A nanobody against a bacterial toxin

The surface covered by this nanobody, on a bacterial toxin, runs from the end of a helix through a short loop and along a strand with exposed backbone. Neighboring strands and the two ends of the toxin chain complete it, mixing hydrophobic patches with polar and charged groups.

Target sequence: MNIVFDELKNRKLKKERNVTFEMVIEKMAKGEILLDFEHPNKEKYPNQRIMVIELNGYPCCVPYIQTNDEIVLKTIFPDRRFKKLLKKGDKP

Starting binder sequence: QVQLQESGGGLVQPGGSLRLSCAASGTTLGSNVMGWYRQAPGKERELVASIFLRDFTYYAESVEGRFTISRDNVKNTLYLQMNSLKPEDTAMYYCRDYSSGSWGQGTQVTVSS

Predicted starting complex, target first:
Amino acid sequence: MNIVFDELKNRKLKKERNVTFEMVIEKMAKGEILLDFEHPNKEKYPNQRIMVIELNGYPCCVPYIQTNDEIVLKTIFPDRRFKKLLKKGDKP
Amino acid sequence: QVQLQESGGGLVQPGGSLRLSCAASGTTLGSNVMGWYRQAPGKERELVASIFLRDFTYYAESVEGRFTISRDNVKNTLYLQMNSLKPEDTAMYYCRDYSSGSWGQGTQVTVSS
């Protein structure tokens, strides 16, 4: 599976938000994904999904598109609505 | 309400095989990112395999080439085929639905001579 992103966007994210797509890829490889769901605004974003992960101790949303051969990461933004997922341990 | 039920665990000799199943209700597995995780005594839970849309898969390095994640969208069931089992594969195995964050209760796999 190939994971790709826009390099200019990545540099902007690092500068402005102290996060990078490489951090997301590391979380994906470790299976440290809190949630993954279809983008709720299907009219505006009909083929996008959102991955929720913890970055720098805070929940972040990562919109992405999956094509036939690639996952394309679009951006990273913090989202306080998911803070309660960080307080729950993984309990079988 | 999403519910996940694992089965197919058991005791097996090194080199043996098992097929784990995870039956789902309250969600459609074919539309979700799904995963298998495991936890050995005294260790943290770790990813074993995940399956994304269009059946793109990821495997932990320790199981690649030996394990296969798959799903049957008609039966709404996730599978883990485990071949060439080693004592190091001994763990409680859990399936997970990433859309809800739900976990199953687990099925025990024990690889021992």

Every structure and effect described here is predicted, and none comes from a binding measurement. Residues are numbered sequentially along each chain, without an antibody numbering scheme.

The binder's CDR3 loop pairs with the target strand at D36, while CDR2 lies over the target's M1, M28, Q66 and I71. CDR1 reaches the target's R49, and framework residues meet its K30, G31 and P92. Each variant carries mutations in the binder and is compared with the reference, the best design so far, initially the starting sequence.

Relative to the reference, G101S in CDR3 seems to strongly disfavor the predicted complex. The glycine only grazes the target's L34 and L35, yet with serine the binder cannot be placed reliably. Glycine may supply the clearance or backbone conformation that the loop needs.

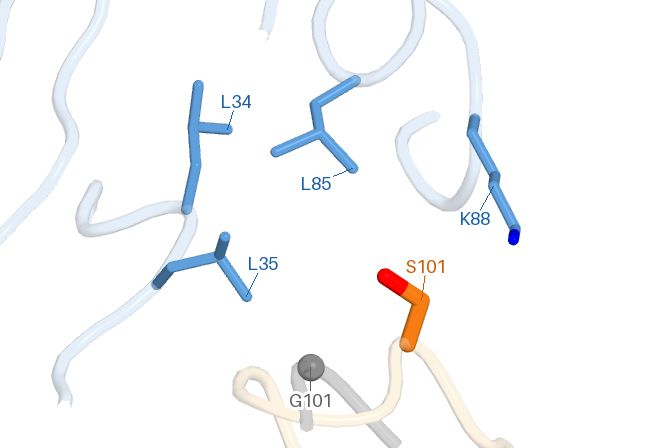
G101S near target L34, L35, L85 and K88, with the old side chain gray, the new one orange and target residues blue. These views use one predicted model apiece and draw its polar contacts as dashes; the description keeps to bonds found in a majority of the models.

The CDR2 mutation F52G is a large predicted loss for binding. Phenylalanine rests against the target's M1, M28 and I71, and without it no convincing arrangement emerges. Removing the ring presumably leaves this hydrophobic patch uncovered.

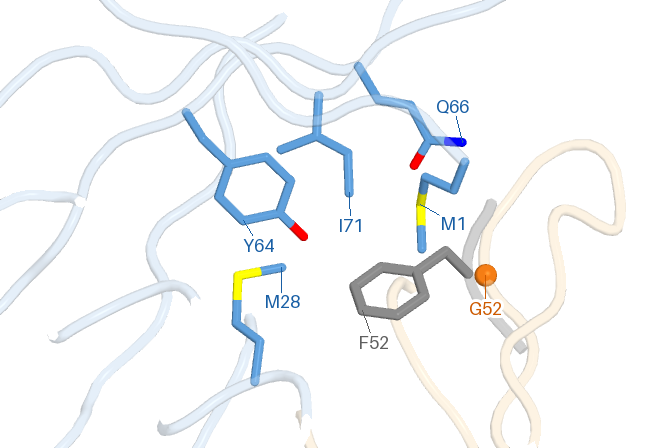
F52G overlaid on the reference pose, near target M1, M28 and I71.

Given S31Y, F52V and R96M together, the expected binding is greatly diminished, and the binder's placement becomes uncertain. Besides shrinking the side chain at 52, the variant removes an arginine that hydrogen-bonds to the backbone of target I33 and L34. It also adds bulk where the binder's S31 backbone bonds to target R49. The effects cannot be separated.

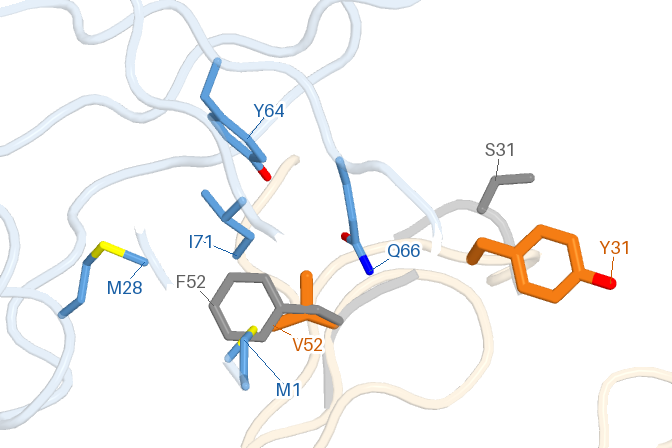
F52V and S31Y overlaid on the reference pose, with target M1, M28 and I71.

Y98K with S99R appears to weigh heavily against the modelled complex. Both original CDR3 residues form backbone hydrogen bonds with target D36, and the tyrosine also covers target I33. Positive charges might seem suited to an aspartate, but no dependable pose results, perhaps because they cannot replace the ring's packing.

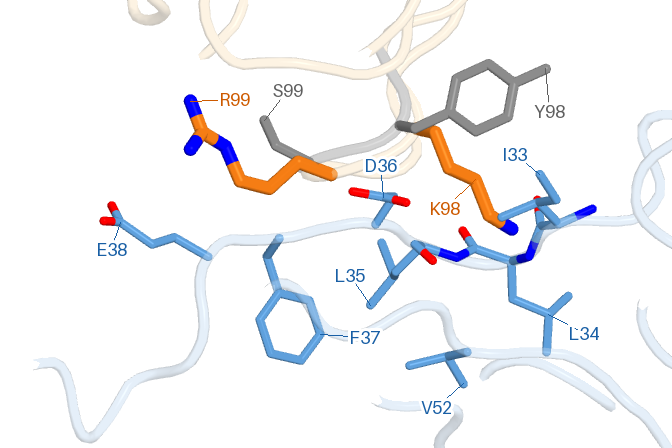
Y98K and S99R overlaid on the reference pose, beside target I33, L35 and D36.

R96Y, Y98N and S100N amount to a severe loss in predicted binding, with no well-defined complex. The arginine's hydrogen-bonding group and the ring at 98 disappear together, while the binder's S100 had only brushed target L35. The first two mutations are the likelier causes, though neither is isolated.

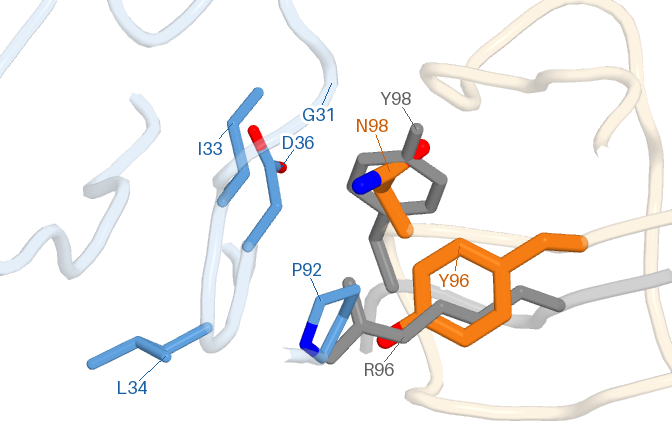
Y98N and R96Y near target G31, I33, L34 and D36.

With G101D, much weaker binding is expected. The binder adopts a different pose, in which the aspartate has no lasting contact with the toxin. As with serine, a side chain here may be hard to accommodate, and a charge would suit the target's L34 and L35 poorly.

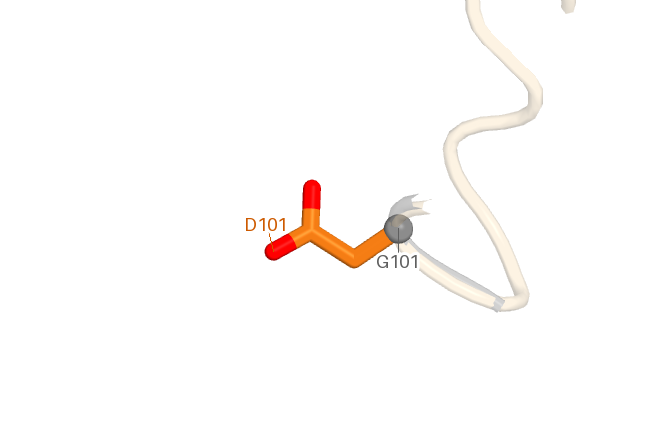
G101D, with the old binder overlaid on the new pose and no target residue close enough to draw.

Compared with the reference, F52Y seems to favor complex formation in the prediction. Tyrosine meets the same target residues as phenylalanine, M1, M28 and I71, preserving the aromatic cover that glycine removed. The contacts do not reveal what the hydroxyl adds. This variant becomes the reference.

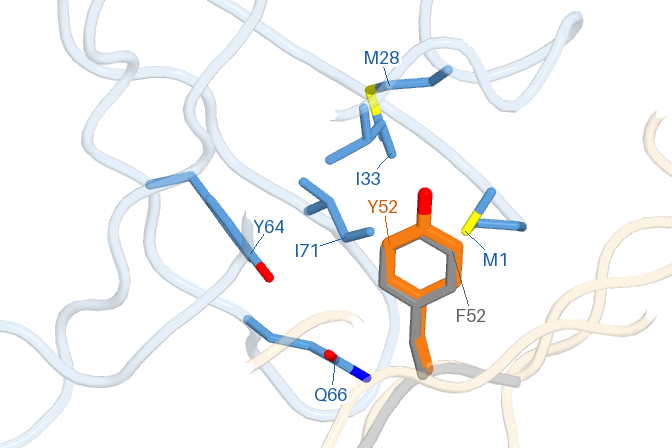
F52Y among target M1, M28, Y64, Q66 and I71.

The combination of S31E, F56S and Y58W is a major predicted setback and leaves the binding mode unresolved. In the reference, CDR2's F56 lies against target M1, N68 and D69, and its Y58 against target M1 and A29. Shrinking one ring and enlarging the other could spoil this fit, although the new charge in CDR1 may also contribute.

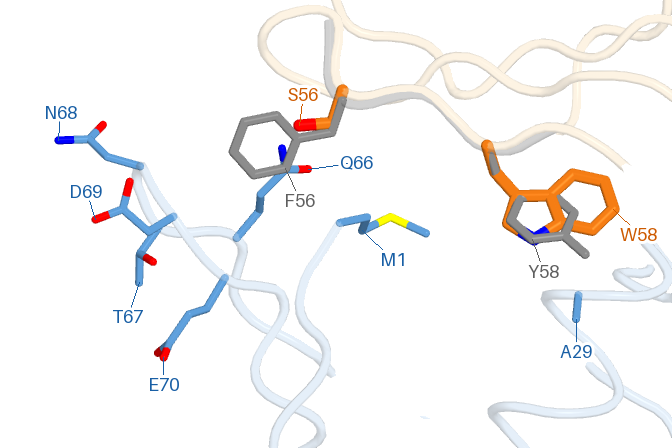
F56S and Y58W overlaid on the reference pose, near target M1, A29, N68 and D69.

Given Y58E and S100F, computed binding falls sharply, and the binder finds no reliable position. A carboxylate replaces the ring on the target's nonpolar M1 and A29, and a bulky ring replaces the small serine beside target L35. Either could be responsible.

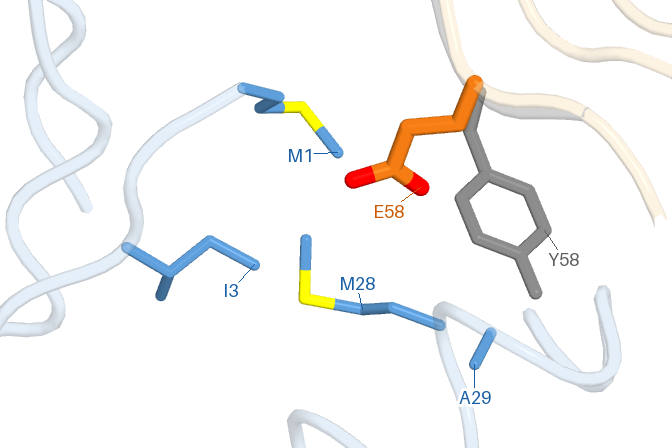
Y58E overlaid on the reference pose, near target M1, I3, M28 and A29.

R96Q alone seems to strongly disfavor the modelled complex, whose geometry becomes uncertain. Arginine reaches the backbone of target I33 and L34. Glutamine can also donate hydrogen bonds, but it is shorter and neutral, which suggests that reach, charge or both matter here.

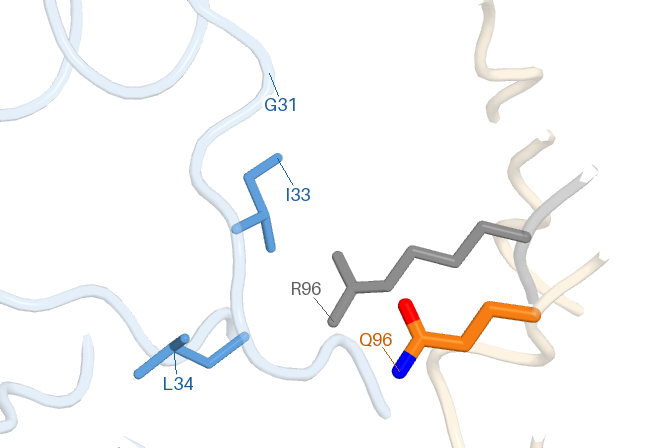
R96Q beside target G31, I33 and L34.

Taken together, L53M, R54M and Y58F in CDR2 are a predicted gain for binding. The binder's M53 keeps the backbone bond to target Q66 and the contact with R49, and now also packs against Q66. Its M54 gives up a hydrogen bond to target N68 but lies against both Q66 and N68. Its F58 stays on target A29 and exchanges M1 for M28, while its Y52 also leaves M1.

Flexible methionines may fit well along these polar side chains, and phenylalanine suits the nonpolar end of the helix, but no single mutation can be credited. All three pass into the new reference, in which the binder's F56 contacts target M1, I3 and I71.

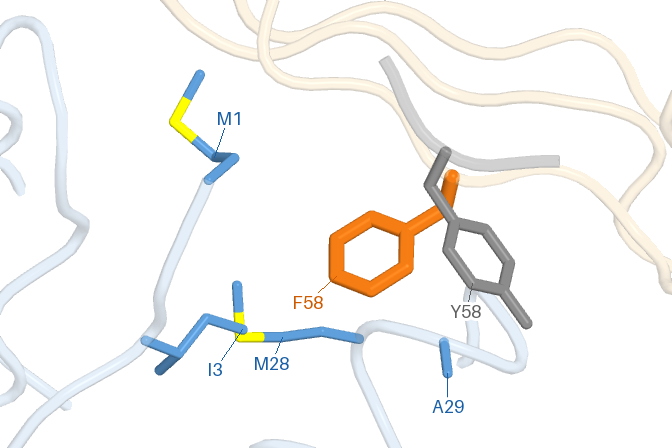
Y58F near target M1, I3, M28 and A29.

For V33I in CDR1, the expectation is greatly reduced binding. Isoleucine still touches target D36, but the backbone hydrogen bond from the binder's S31 to target R49 disappears. One extra carbon may be enough to displace the loop.

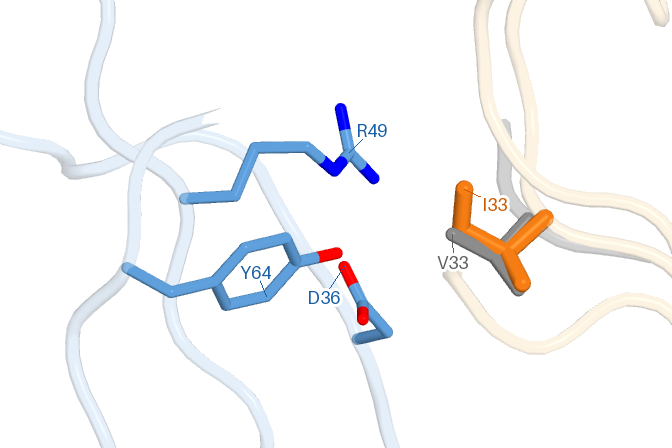
V33I near target D36, R49 and Y64.

Against the reference, N32G, F56N and Y98Q appear highly unfavorable to the predicted complex, and no clear pose survives. The binder's N32 had little contact with target R49, whereas its F56 covered target M1, I3 and I71, and its Y98 covered target I33. Exchanging both rings for amides plausibly costs hydrophobic packing, and the glycine may loosen CDR1.

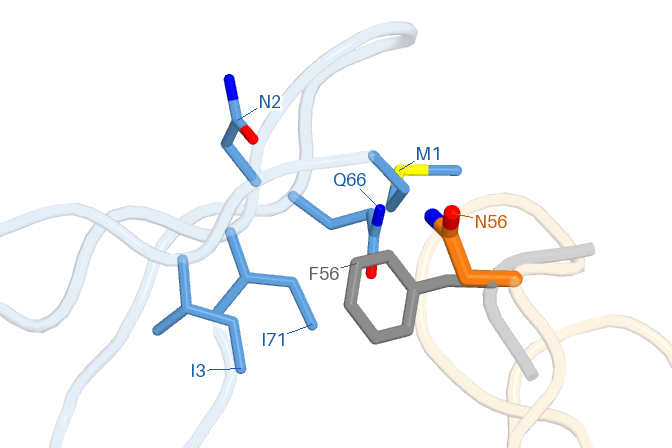
F56N overlaid on the reference pose, near target M1, I3 and I71.

Y52K, F56L and G101I together represent a large loss in computed binding, leaving the binder's position in doubt. Lysine brings a charge to target M28 and I71, and leucine offers less surface than the ring it replaces. Isoleucine occupies a site where serine and aspartate already fared poorly, so the CDR2 mutations cannot be judged separately.

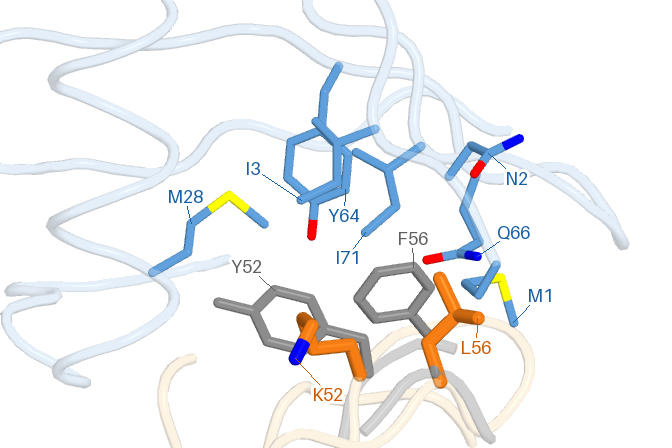
F56L and Y52K overlaid on the reference pose, near target M1, I3, M28 and I71.

Given Y98I, binding is expected to be far weaker. Isoleucine retains contact with target I33 but loses both the packing and the backbone pairing with D36. New hydrogen bonds from the binder's S99 to target D36 and its R45 to target D90 do not compensate. Hydrophobicity alone appears insufficient at position 98.

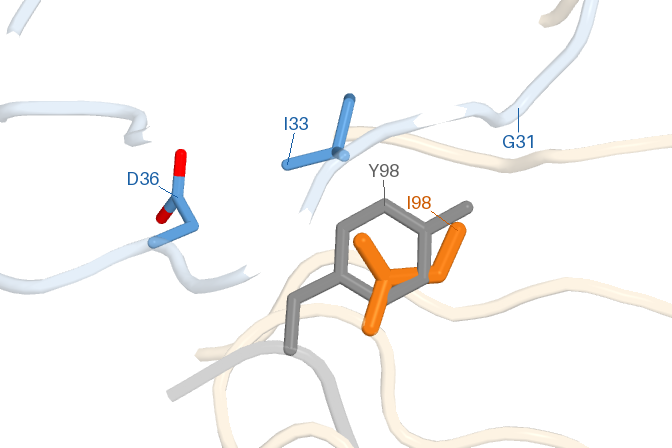
Y98I beside target G31, I33 and D36.

F58Y, R96K and Y98R seem to disfavor the predicted complex markedly, despite added polar contacts. The binder's K96 keeps the bonds to target I33 and L34 and forms a salt bridge with D90, while its R98 preserves the pairing with target D36. Its Y58 bonds to the backbone of target A29 but leaves M28, and its F56 loses target I71. Lost hydrophobic packing may outweigh the new bonds, though the contacts do not settle the cause.

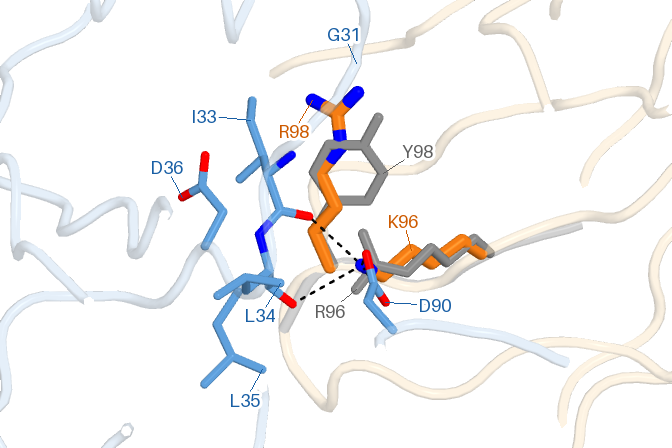
Y98R and R96K near target I33, L34, D36 and D90.

S31R with F58W is a heavy predicted loss for binding. The arginine keeps the backbone bond to target R49 and gains a salt bridge with E38, but also approaches the like-charged K42. Tryptophan touches target A29 without M28, and the binder's F56 gains target N68 while losing I71. Charge repulsion or the altered CDR2 packing could explain the result.

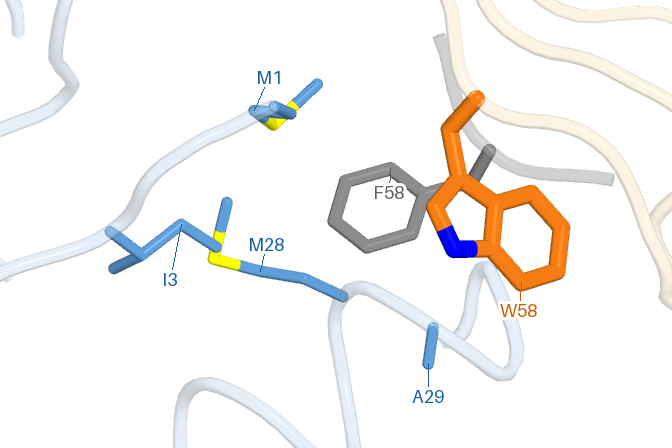
F58W near target M1, I3, M28 and A29.

With F58T and R96K, the expected binding drops steeply, and no trustworthy pose is found. Lysine held the target backbone in an earlier variant, so suspicion falls on threonine, probably too small to cover target M28 and A29. Neither mutation is tested alone.

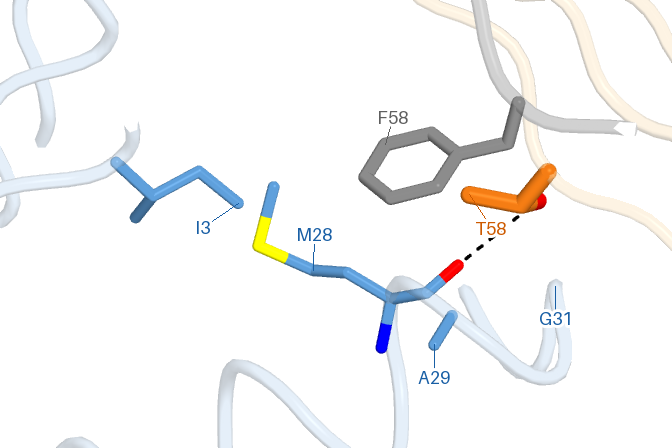
F58T near target I3, M28, A29 and G31.

Relative to the reference, L29I in CDR1 and D55N in CDR2 seem to favor the modelled complex. Neither original residue has a persistent target contact, nor does the isoleucine, and the asparagine only skims target M1. The contacts leave the gain unexplained, although loop shape or the removal of a negative charge could play a part. Both mutations are kept.

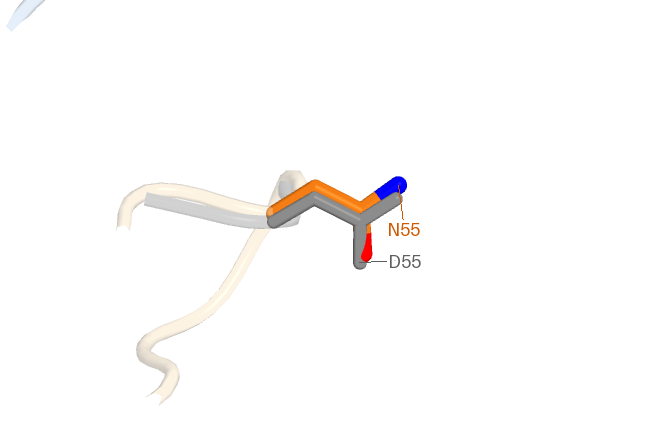
D55N, with no target residue close enough to draw.

This variant is the best design overall, carrying L29I, F52Y, L53M, R54M, D55N and Y58F. Its interface is predicted with confidence, and its computed binding is far better than that of the starting design.

Final binder sequence: QVQLQESGGGLVQPGGSLRLSCAASGTTIGSNVMGWYRQAPGKERELVASIYMMNFTFYAESVEGRFTISRDNVKNTLYLQMNSLKPEDTAMYYCRDYSSGSWGQGTQVTVSS

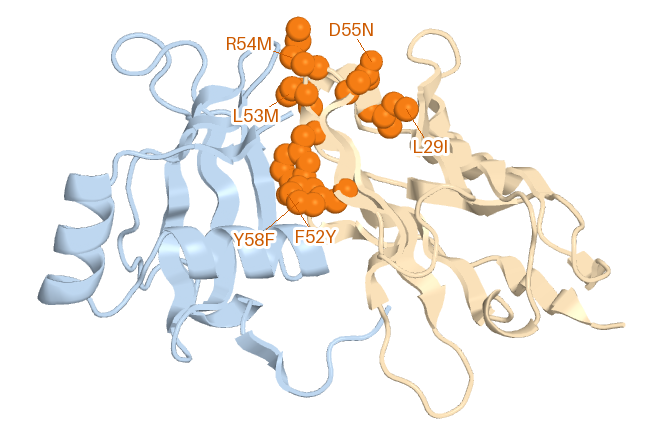
The final complex, with the target pale blue, the binder pale orange and side chains that differ from the start as orange spheres.

Along the target's strand from I33 to D36, the predictions favor a binder with arginine at 96 to reach the backbone, tyrosine at 98 for packing, backbone pairing through 98 and 99, and glycine at 101. Over the target's hydrophobic patch they favor aromatic rings: tyrosine at 52 on M28 and I71, phenylalanine at 56 on M1, I3 and I71, and phenylalanine at 58 on M28 and A29. Methionines at 53 and 54 suit the target's Q66 and N68, although the evidence for positions 53 to 58 comes only from combined mutations. The binder's framework residues Y37, R45, L47, Y94 and W103 complete the interface around target G31 and P92, but are never varied.

The predictions argue against adding a side chain at 101, enlarging the binder's V33, shortening its R96 or replacing its interface rings with small or charged residues. They also give little reason to pursue a new salt bridge at the expense of hydrophobic packing or backbone hydrogen bonds.